# A nanobody against glutamate racemase

The target is glutamate racemase from an Oscillospiraceae bacterium, an enzyme that supplies D-glutamate for the cell wall. The site combines lysine-rich and hydrophobic helical surfaces with neighbouring loops that carry aspartates and exposed backbone.

Target sequence: MADSRAIGVFDSGLGGLTVAREIIKRLPNENIVYFGDTGRVPYGSRSRDTIKKYAAEDERFLLKHNVKLIVAACGTVSSVAGDAAKDLPVPYFEMVTHAAAAAVKATKNGRIGVIGTAATVESGSHKREILRLKPDAEVTACSCSLFVPLVEVGWYAADDIVVKETVKRYLKPIIEADCDTLILGCTHYPVLTGAVSSVLGNGVTLINPGVAVAGAVSDFLALNALNTENGAAGNHEFYVTDKPYKFKSLAAVLLGEDINEDKVKQVELDSL

Starting nanobody: EVQLVESGGGLVQAGGSLRLSCVASGITIGDRSLAWYRQPPGNERDWVATIRNDNTFYADSVKGRFTVSRDNAKNTLYLQMNSLEPEDTATYYCWDRQSRIWGQGTLVTVSS

The two are predicted to dock like this:
Amino acid sequence: MADSRAIGVFDSGLGGLTVAREIIKRLPNENIVYFGDTGRVPYGSRSRDTIKKYAAEDERFLLKHNVKLIVAACGTVSSVAGDAAKDLPVPYFEMVTHAAAAAVKATKNGRIGVIGTAATVESGSHKREILRLKPDAEVTACSCSLFVPLVEVGWYAADDIVVKETVKRYLKPIIEADCDTLILGCTHYPVLTGAVSSVLGNGVTLINPGVAVAGAVSDFLALNALNTENGAAGNHEFYVTDKPYKFKSLAAVLLGEDINEDKVKQVELDSL
Amino acid sequence: EVQLVESGGGLVQAGGSLRLSCVASGITIGDRSLAWYRQPPGNERDWVATIRNDNTFYADSVKGRFTVSRDNAKNTLYLQMNSLEPEDTATYYCWDRQSRIWGQGTLVTVSS
Repeated sequence: MADSRAIGVFDSGLGGLTVAREIIKRLPNENIVYFGDTGRVPYGSRSRDTIKKYAAEDERFLLKHNVKLIVAACGTVSSVAGDAAKDLPVPYFEMVTHAAAAAVKATKNGRIGVIGTAATVESGSHKREILRLKPDAEVTACSCSLFVPLVEVGWYAADDIVVKETVKRYLKPIIEADCDTLILGCTHYPVLTGAVSSVLGNGVTLINPGVAVAGAVSDFLALNALNTENGAAGNHEFYVTDKPYKFKSLAAVLLGEDINEDKVKQVELDSL
Repeated sequence: EVQLVESGGGLVQAGGSLRLSCVASGITIGDRSLAWYRQPPGNERDWVATIRNDNTFYADSVKGRFTVSRDNAKNTLYLQMNSLEPEDTATYYCWDRQSRIWGQGTLVTVSS
């Protein structure tokens, strides 16, 4: 019972393009509708109630586009909106569940690190899910407030001394705790994988939640016969709530390819 | 058989310096993750410093005073301890993450 409706992906801003990238790589024929709430970013500094309100508006926007499922790419939304799936009329995928499962599967010493925004860390959502799956796990979570700014200004080269020293400073608790697995709990953080790997060395497995979620979506579509009938590359549409031309170069980095400007549309905040 | 043997501990006055050595056998220390820990009398073992590849990490209580390094030719890990305080009194252990082997420890006593 094939289904050509798009996969809906939303994020607080452009960072969710790293998740869309992984979905496109895994499922190149599926249609994608991406919503980035660039007019109200960052979510990580907002109250829990405000984050939930914005996520509900983002979800309603995607539902108006007749999507067959929704992916909440935002690590912050995924952390504070844990029961959002109960009320949605389509399947819902968030980052925490799938990242935690991948980390539990990967760890050998039971010591799992999580890096993310302050809201993500304070929510405790990764820790709760990890402990639900592996009660004897030891979880170390730390916020890395300069990682998003670094990525957004184009500073992510693994051999850049400023990048490397910043990563060393933030990841000290991960070293101290002897973690062998680290969840990259923010959508921007996979861009820093080279620098993070350089600092942590071979003995730490990095979990990219976008990869984990893309796999989960792929398995779900196959199990339920909801794969598209498209025989060619899917159509990808991108919606943002601030002016789209401000973000072209950053969006290309995050998505890993140029975005066709005809496929980027601005959405009025009043219409949400 | 993997062995780590610490040396260089002793009695020193506050403000003084010591250099600890940890000689490895049965492994090549190369770019391995190696660490120093310390156990103050009657307390748990605390992390002090780690070296991984060319990167060094320090507990806040020792940052700026202690330096971890290694000499691959001598297969030896070092801990240079400057500006010692009575609170630094402990048995110091080296640890290899991959093998999970501890050394036997070397006692450092800092007198006021």

Numbering is sequential along each chain rather than following an antibody scheme, and every edit is in the binder. All structures, and all verdicts on whether binding rises, falls or holds, are computed rather than measured.

## CDR2 and the target's helices

The first step is Arg52Val + Asn55Asp. Arg52 rests on target Ile175 and hydrogen-bonds to the Leu200 backbone, while Asn55 lies against target Lys168 and bonds to the Ser198 backbone. Predicted affinity is severely compromised. No reliable pose emerges, perhaps because valine lacks arginine's reach and neither new side chain can donate a hydrogen bond.

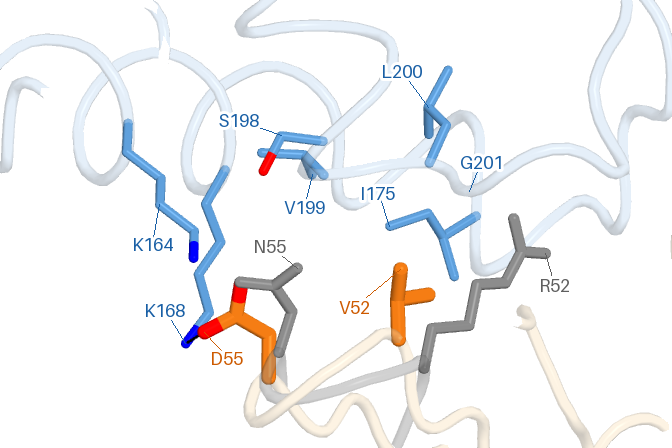
Arg52Val + Asn55Asp near target Lys168, Ile175, Ser198 and Leu200, with old side chains gray, new ones orange and target residues blue. Here and below, any dashes link polar atoms that lie close in one sampled model; the discussion ignores those that don't recur across predictions.

Next comes Asn53Glu + Asn55Gln + Phe57Arg. Asn53 only grazes target Ser198 and Gly201, Asn55 holds its backbone bond, and Phe57 covers target Lys168, Ile175 and Val199. With these edits, the complex is expected to be far less stable. The binder cannot be placed with confidence; a positive charge on a hydrophobic patch flanked by lysines is one plausible cause.

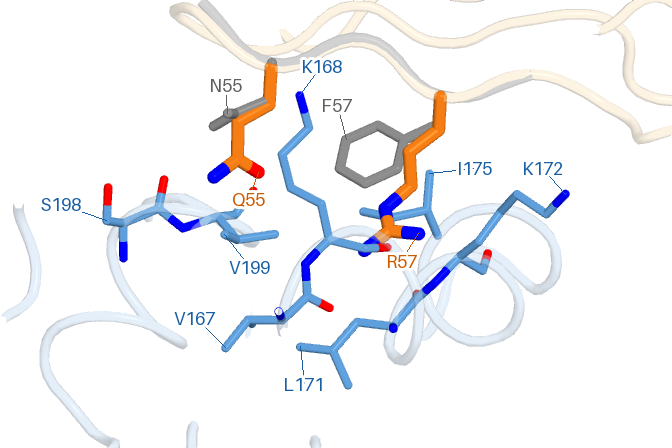
Phe57Arg and Asn55Gln laid onto the earlier pose, near target Lys168, Lys172, Ile175 and Val199.

Asn55Phe + Arg100Gly replaces the same asparagine and a CDR3 arginine that just brushes target Asn109. The modelled grip loosens greatly. There is no trustworthy pose, so the contacts cannot say which edit matters.

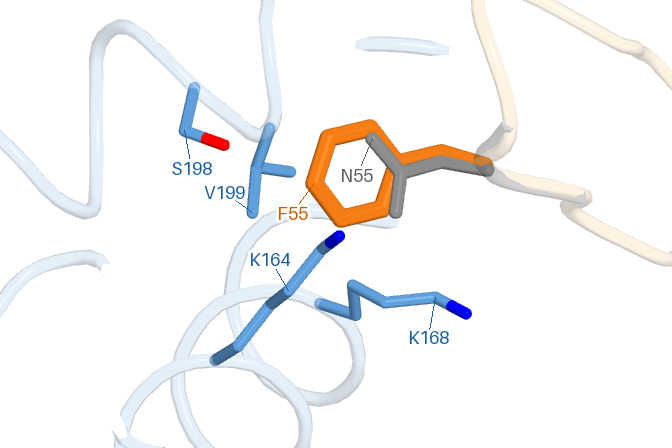
Asn55Phe laid onto the earlier pose, beside target Lys164, Lys168, Ser198 and Val199.

## CDR3 and the flanks of CDR2

Asn53Gly + Gln98Glu + Arg100Gly changes peripheral residues: Gln98 has no lasting contact, and the other two hardly meet the target. This variant is predicted to associate far less readily than the starting design, still the best so far. Its pose is uncertain, and the old contacts do not explain the loss, though glycines could make the loops too flexible.

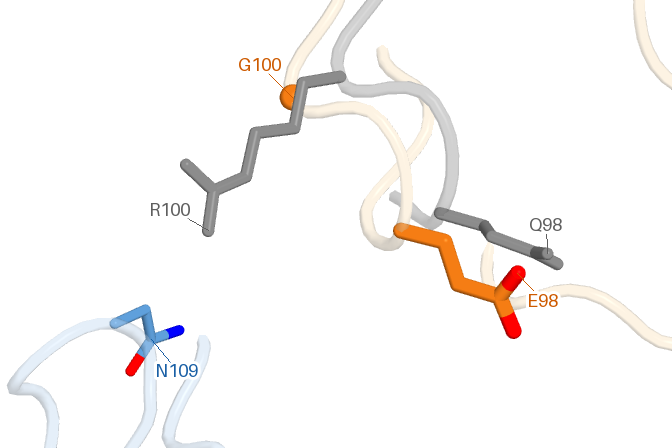
Arg100Gly and Gln98Glu, with target Asn109.

The next step is Phe57Trp + Tyr58Glu + Arg97Met. Phe57 covers the hydrophobic patch, and the Tyr58 backbone bonds to target Lys172. Arg97 forms a salt bridge with target Asp178 and bonds to the Cys179 and Gly203 backbones. Predicted affinity is much higher, and this becomes the best design so far.

In a shifted pose, Trp57 keeps the old packing, extends it to target Lys172 and bonds to the Lys168 backbone. Glu58 has no steady partner, and binder Asp60 loses its salt bridge to target Lys172. Met97 lies on target Ile175 and Glu176, with a backbone bond to Arg111. Tryptophan's larger ring and NH donor probably help, but its share cannot be separated from the others.

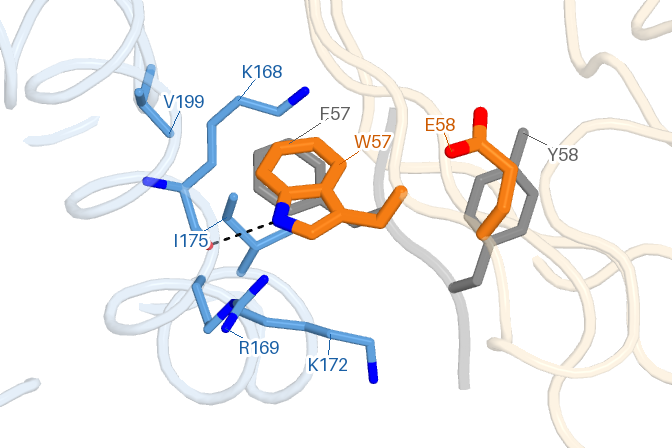
Phe57Trp and Tyr58Glu beside target Lys168, Lys172, Ile175 and Val199.

On that design comes Asp54Glu + Asn55Phe + Gln98Asn. Asp54 has no steady partner, Asn55 still meets target Lys168 and Ser198, and Gln98 now touches target Asp178 and bonds to Arg111. Computed affinity is essentially unaltered, and the edits are not kept. Glu54 forms a salt bridge with target Lys164, and Phe55 packs against Lys164, Lys168 and Val199. The pose shifts, however, and binder residues 97 and 98 lose their hold, so gains and losses may cancel.

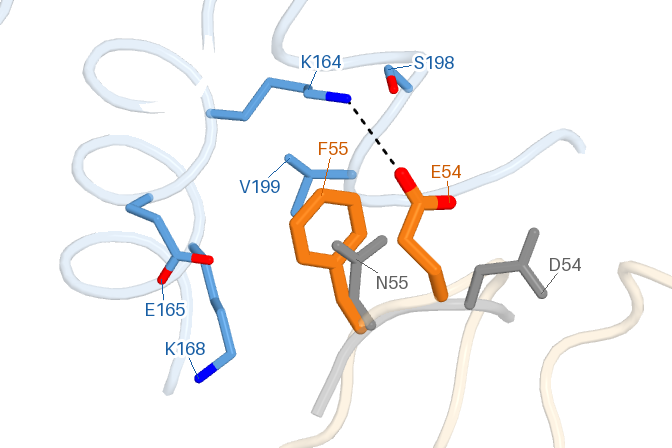
Asn55Phe and Asp54Glu near target Lys164, Lys168 and Val199.

## CDR2 around the hydrophobic patch

Arg52Asn + Asn53Leu + Trp57Asp alters the centre of the interface. Arg52 and Asn53 both bond to the target's Leu200 backbone, and Trp57 spans the patch. The resulting complex is predicted to be much less stable. No dependable pose is found. Aspartate might seem to suit the nearby lysines, but it presumably cannot replace a ring over target Ile175 and Val199.

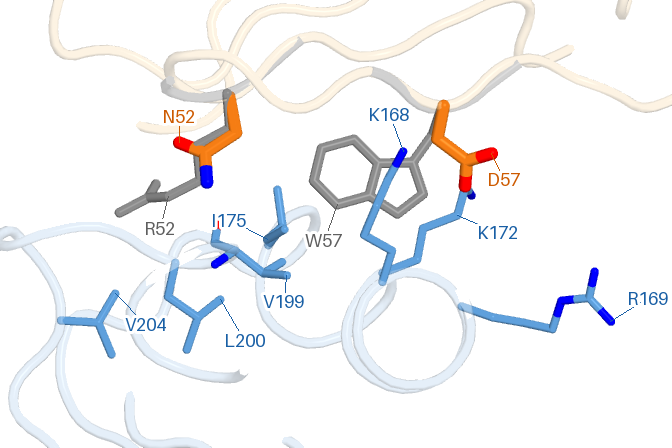
Arg52Asn and Trp57Asp laid onto the earlier pose, near target Lys168, Ile175, Val199 and Leu200.

Arg52Met + Asn55Asp replaces the residues that bond to the target's Leu200 and Ser198 backbones. The predicted grip loosens sharply. The binder adopts a different pose, with Met52 on target Glu152 and Val153, and Asp55 uncomfortably near Glu152. As in the first step, losing both donors may leave CDR2 unanchored.

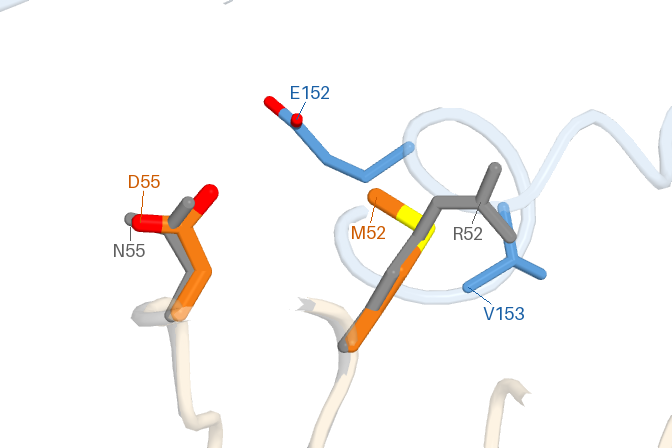
Arg52Met + Asn55Asp with the old binder laid onto the new pose, beside target Glu152 and Val153.

Asn53Val + Trp57Tyr removes the asparagine's bond to target Leu200 and puts a smaller ring on the patch. The variant is expected to associate far less readily than the best design so far. No convincing pose emerges. Since phenylalanine supported a pose at 57, ring size alone seems an incomplete explanation; tyrosine's hydroxyl or the branched valine may contribute.

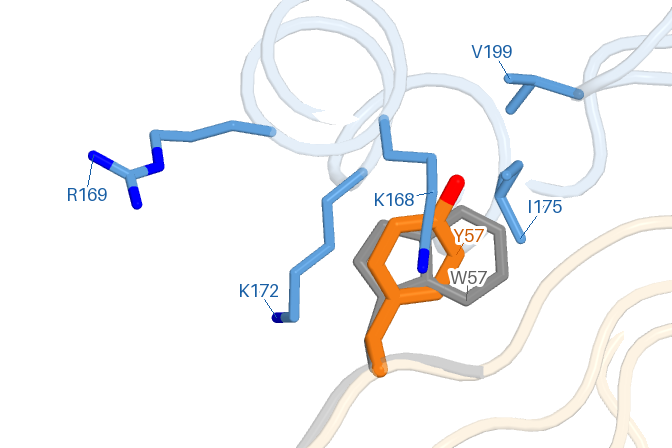
Trp57Tyr laid onto the earlier pose, among target Lys168, Lys172, Ile175 and Val199.

## CDR3 and the acidic loop

Asn55Leu + Thr56Asp + Met97Glu follows. Asn55 bonds to target Ser198, the Thr56 backbone bonds to target Lys168, and Met97 contacts target Ile175, Glu176 and Arg111. Modelled affinity is lower. Leu55 finds packing on target Lys164, Lys168 and Val199, and Asp56 keeps the backbone bond. In the shifted pose, though, Glu97 sits near target Asp178, and repulsion is a likely cost.

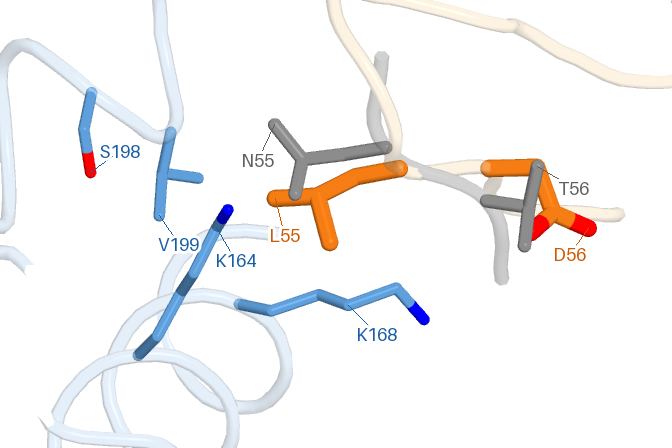
Asn55Leu and Thr56Asp near target Lys164, Lys168, Ser198 and Val199.

Met97Arg + Gln98Glu + Arg100Ile reworks CDR3. All three old residues contact target Arg111; Gln98 also touches target Asp178, and Arg100 pairs with target Glu138. Predicted affinity is badly compromised. The pose is unresolved, but an acid near target Asp178 and the loss of the Glu138 salt bridge could both hurt.

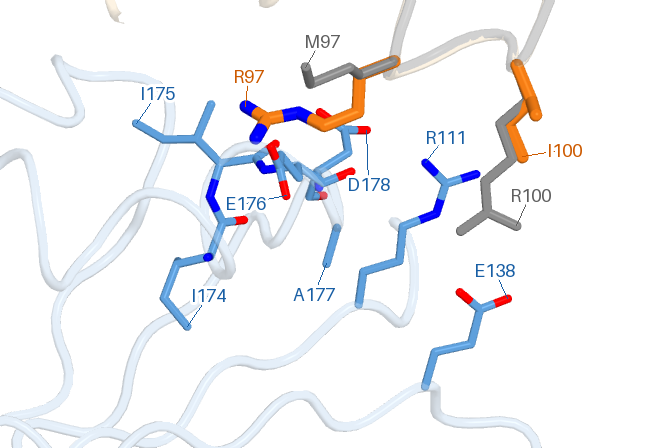
Met97Arg and Arg100Ile laid onto the earlier pose, near target Arg111, Glu138, Glu176 and Asp178.

Asp54Glu + Met97Arg changes an aspartate without a steady partner and the methionine lying on target Ile175 and Glu176. The complex is predicted to be more stable, and this becomes the best design so far. The pose shifts, and Arg97 recovers its salt bridge to target Asp178 and its bonds to the Cys179 and Gly203 backbones. Glu54 again pairs with target Lys164, probably thanks to its extra methylene. Arginine at 97 thus seems unlikely to explain the previous loss by itself.

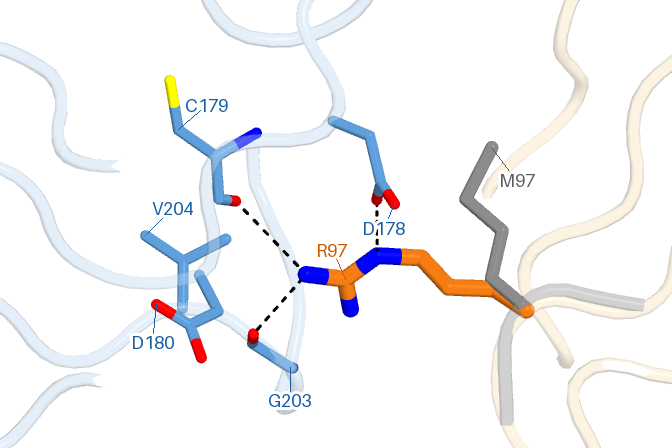
Met97Arg with the old binder laid onto the new pose, beside target Asp178, Cys179 and Gly203.

From there comes Asp31Leu + Asn55Phe + Arg97Met. Asp31 in CDR1 has no steady contact, Asn55 now only leans on target Lys168, and Arg97 holds the acidic loop. The computed grip loosens. Leu31 finds no partner, and Phe55 packs as it did earlier. Met97 merely touches target Asp180, while binder Trp95 leaves target Asp178. The added packing apparently cannot repay the lost polar bonds.

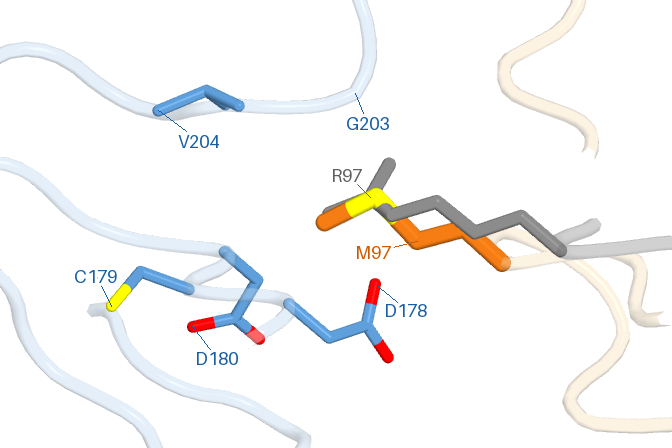
Arg97Met near target Asp178, Cys179, Asp180 and Gly203.

Arg97Met + Gln98Asn + Ser99Glu replaces that arginine and two neighbours without lasting contacts. The variant is predicted to associate much less readily than the best design so far. Met97 lies against target Asp178 and Asp180, Asn98 grazes target Gly203, and Glu99 has no steady partner. Binder Trp95 again loses its packing. The shared loss points to Arg97, although methionine's earlier showing in a shifted pose suggests that context matters.

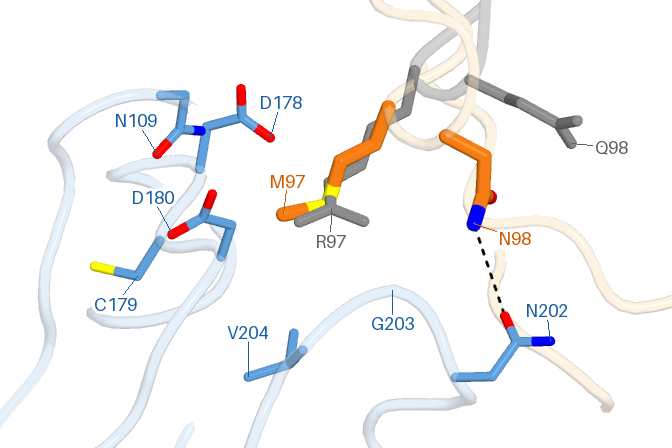
Arg97Met and Gln98Asn near target Asp178, Asp180 and Gly203.

## The interface as a whole

The best design overall carries Asp54Glu + Phe57Trp + Tyr58Glu, with the original Arg97 restored. It is predicted to bind far better than the start, with moderate confidence in the modelled interface.

Final nanobody: EVQLVESGGGLVQAGGSLRLSCVASGITIGDRSLAWYRQPPGNERDWVATIRNENTWEADSVKGRFTVSRDNAKNTLYLQMNSLEPEDTATYYCWDRQSRIWGQGTLVTVSS

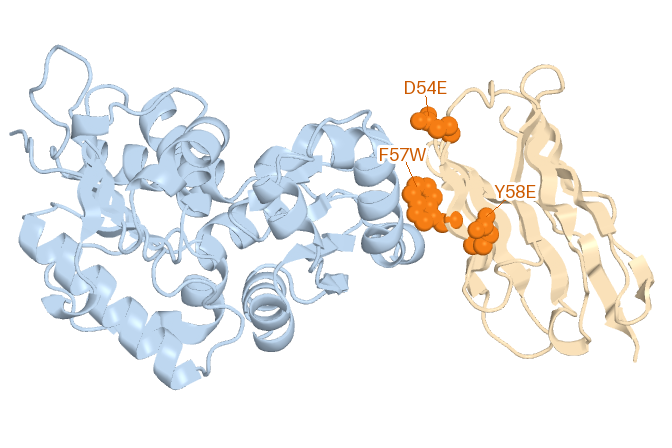
The final complex, with the target pale blue, the binder pale orange and side chains that differ from the start as orange spheres.

No edit was tested alone, so preferences at single positions are inferred. The predictions favor tryptophan at binder position 57, covering target Ile175, Val199 and the stems of Lys168 and Lys172, with binder Trp47 and Thr50 packing alongside. Around this core they favor long, charged side chains: Arg52 reaching the target's Leu200 backbone, Glu54 meeting target Lys164, and Arg97 engaging target Asp178 and the neighbouring backbone, supported by binder Trp95. Binder Asp60 pairs with target Lys172, while positions 56 and 58 bond through their backbones.

The predictions argue against a charge at 57 and against acids at 97 to 99, near the target's acidic loop. Hydrophobic residues at 55 add packing without an evident gain. Every variant that replaces binder Arg52, Asn53 or Arg100 fares far worse, so the predictions favor keeping them, even where their direct contacts look slight.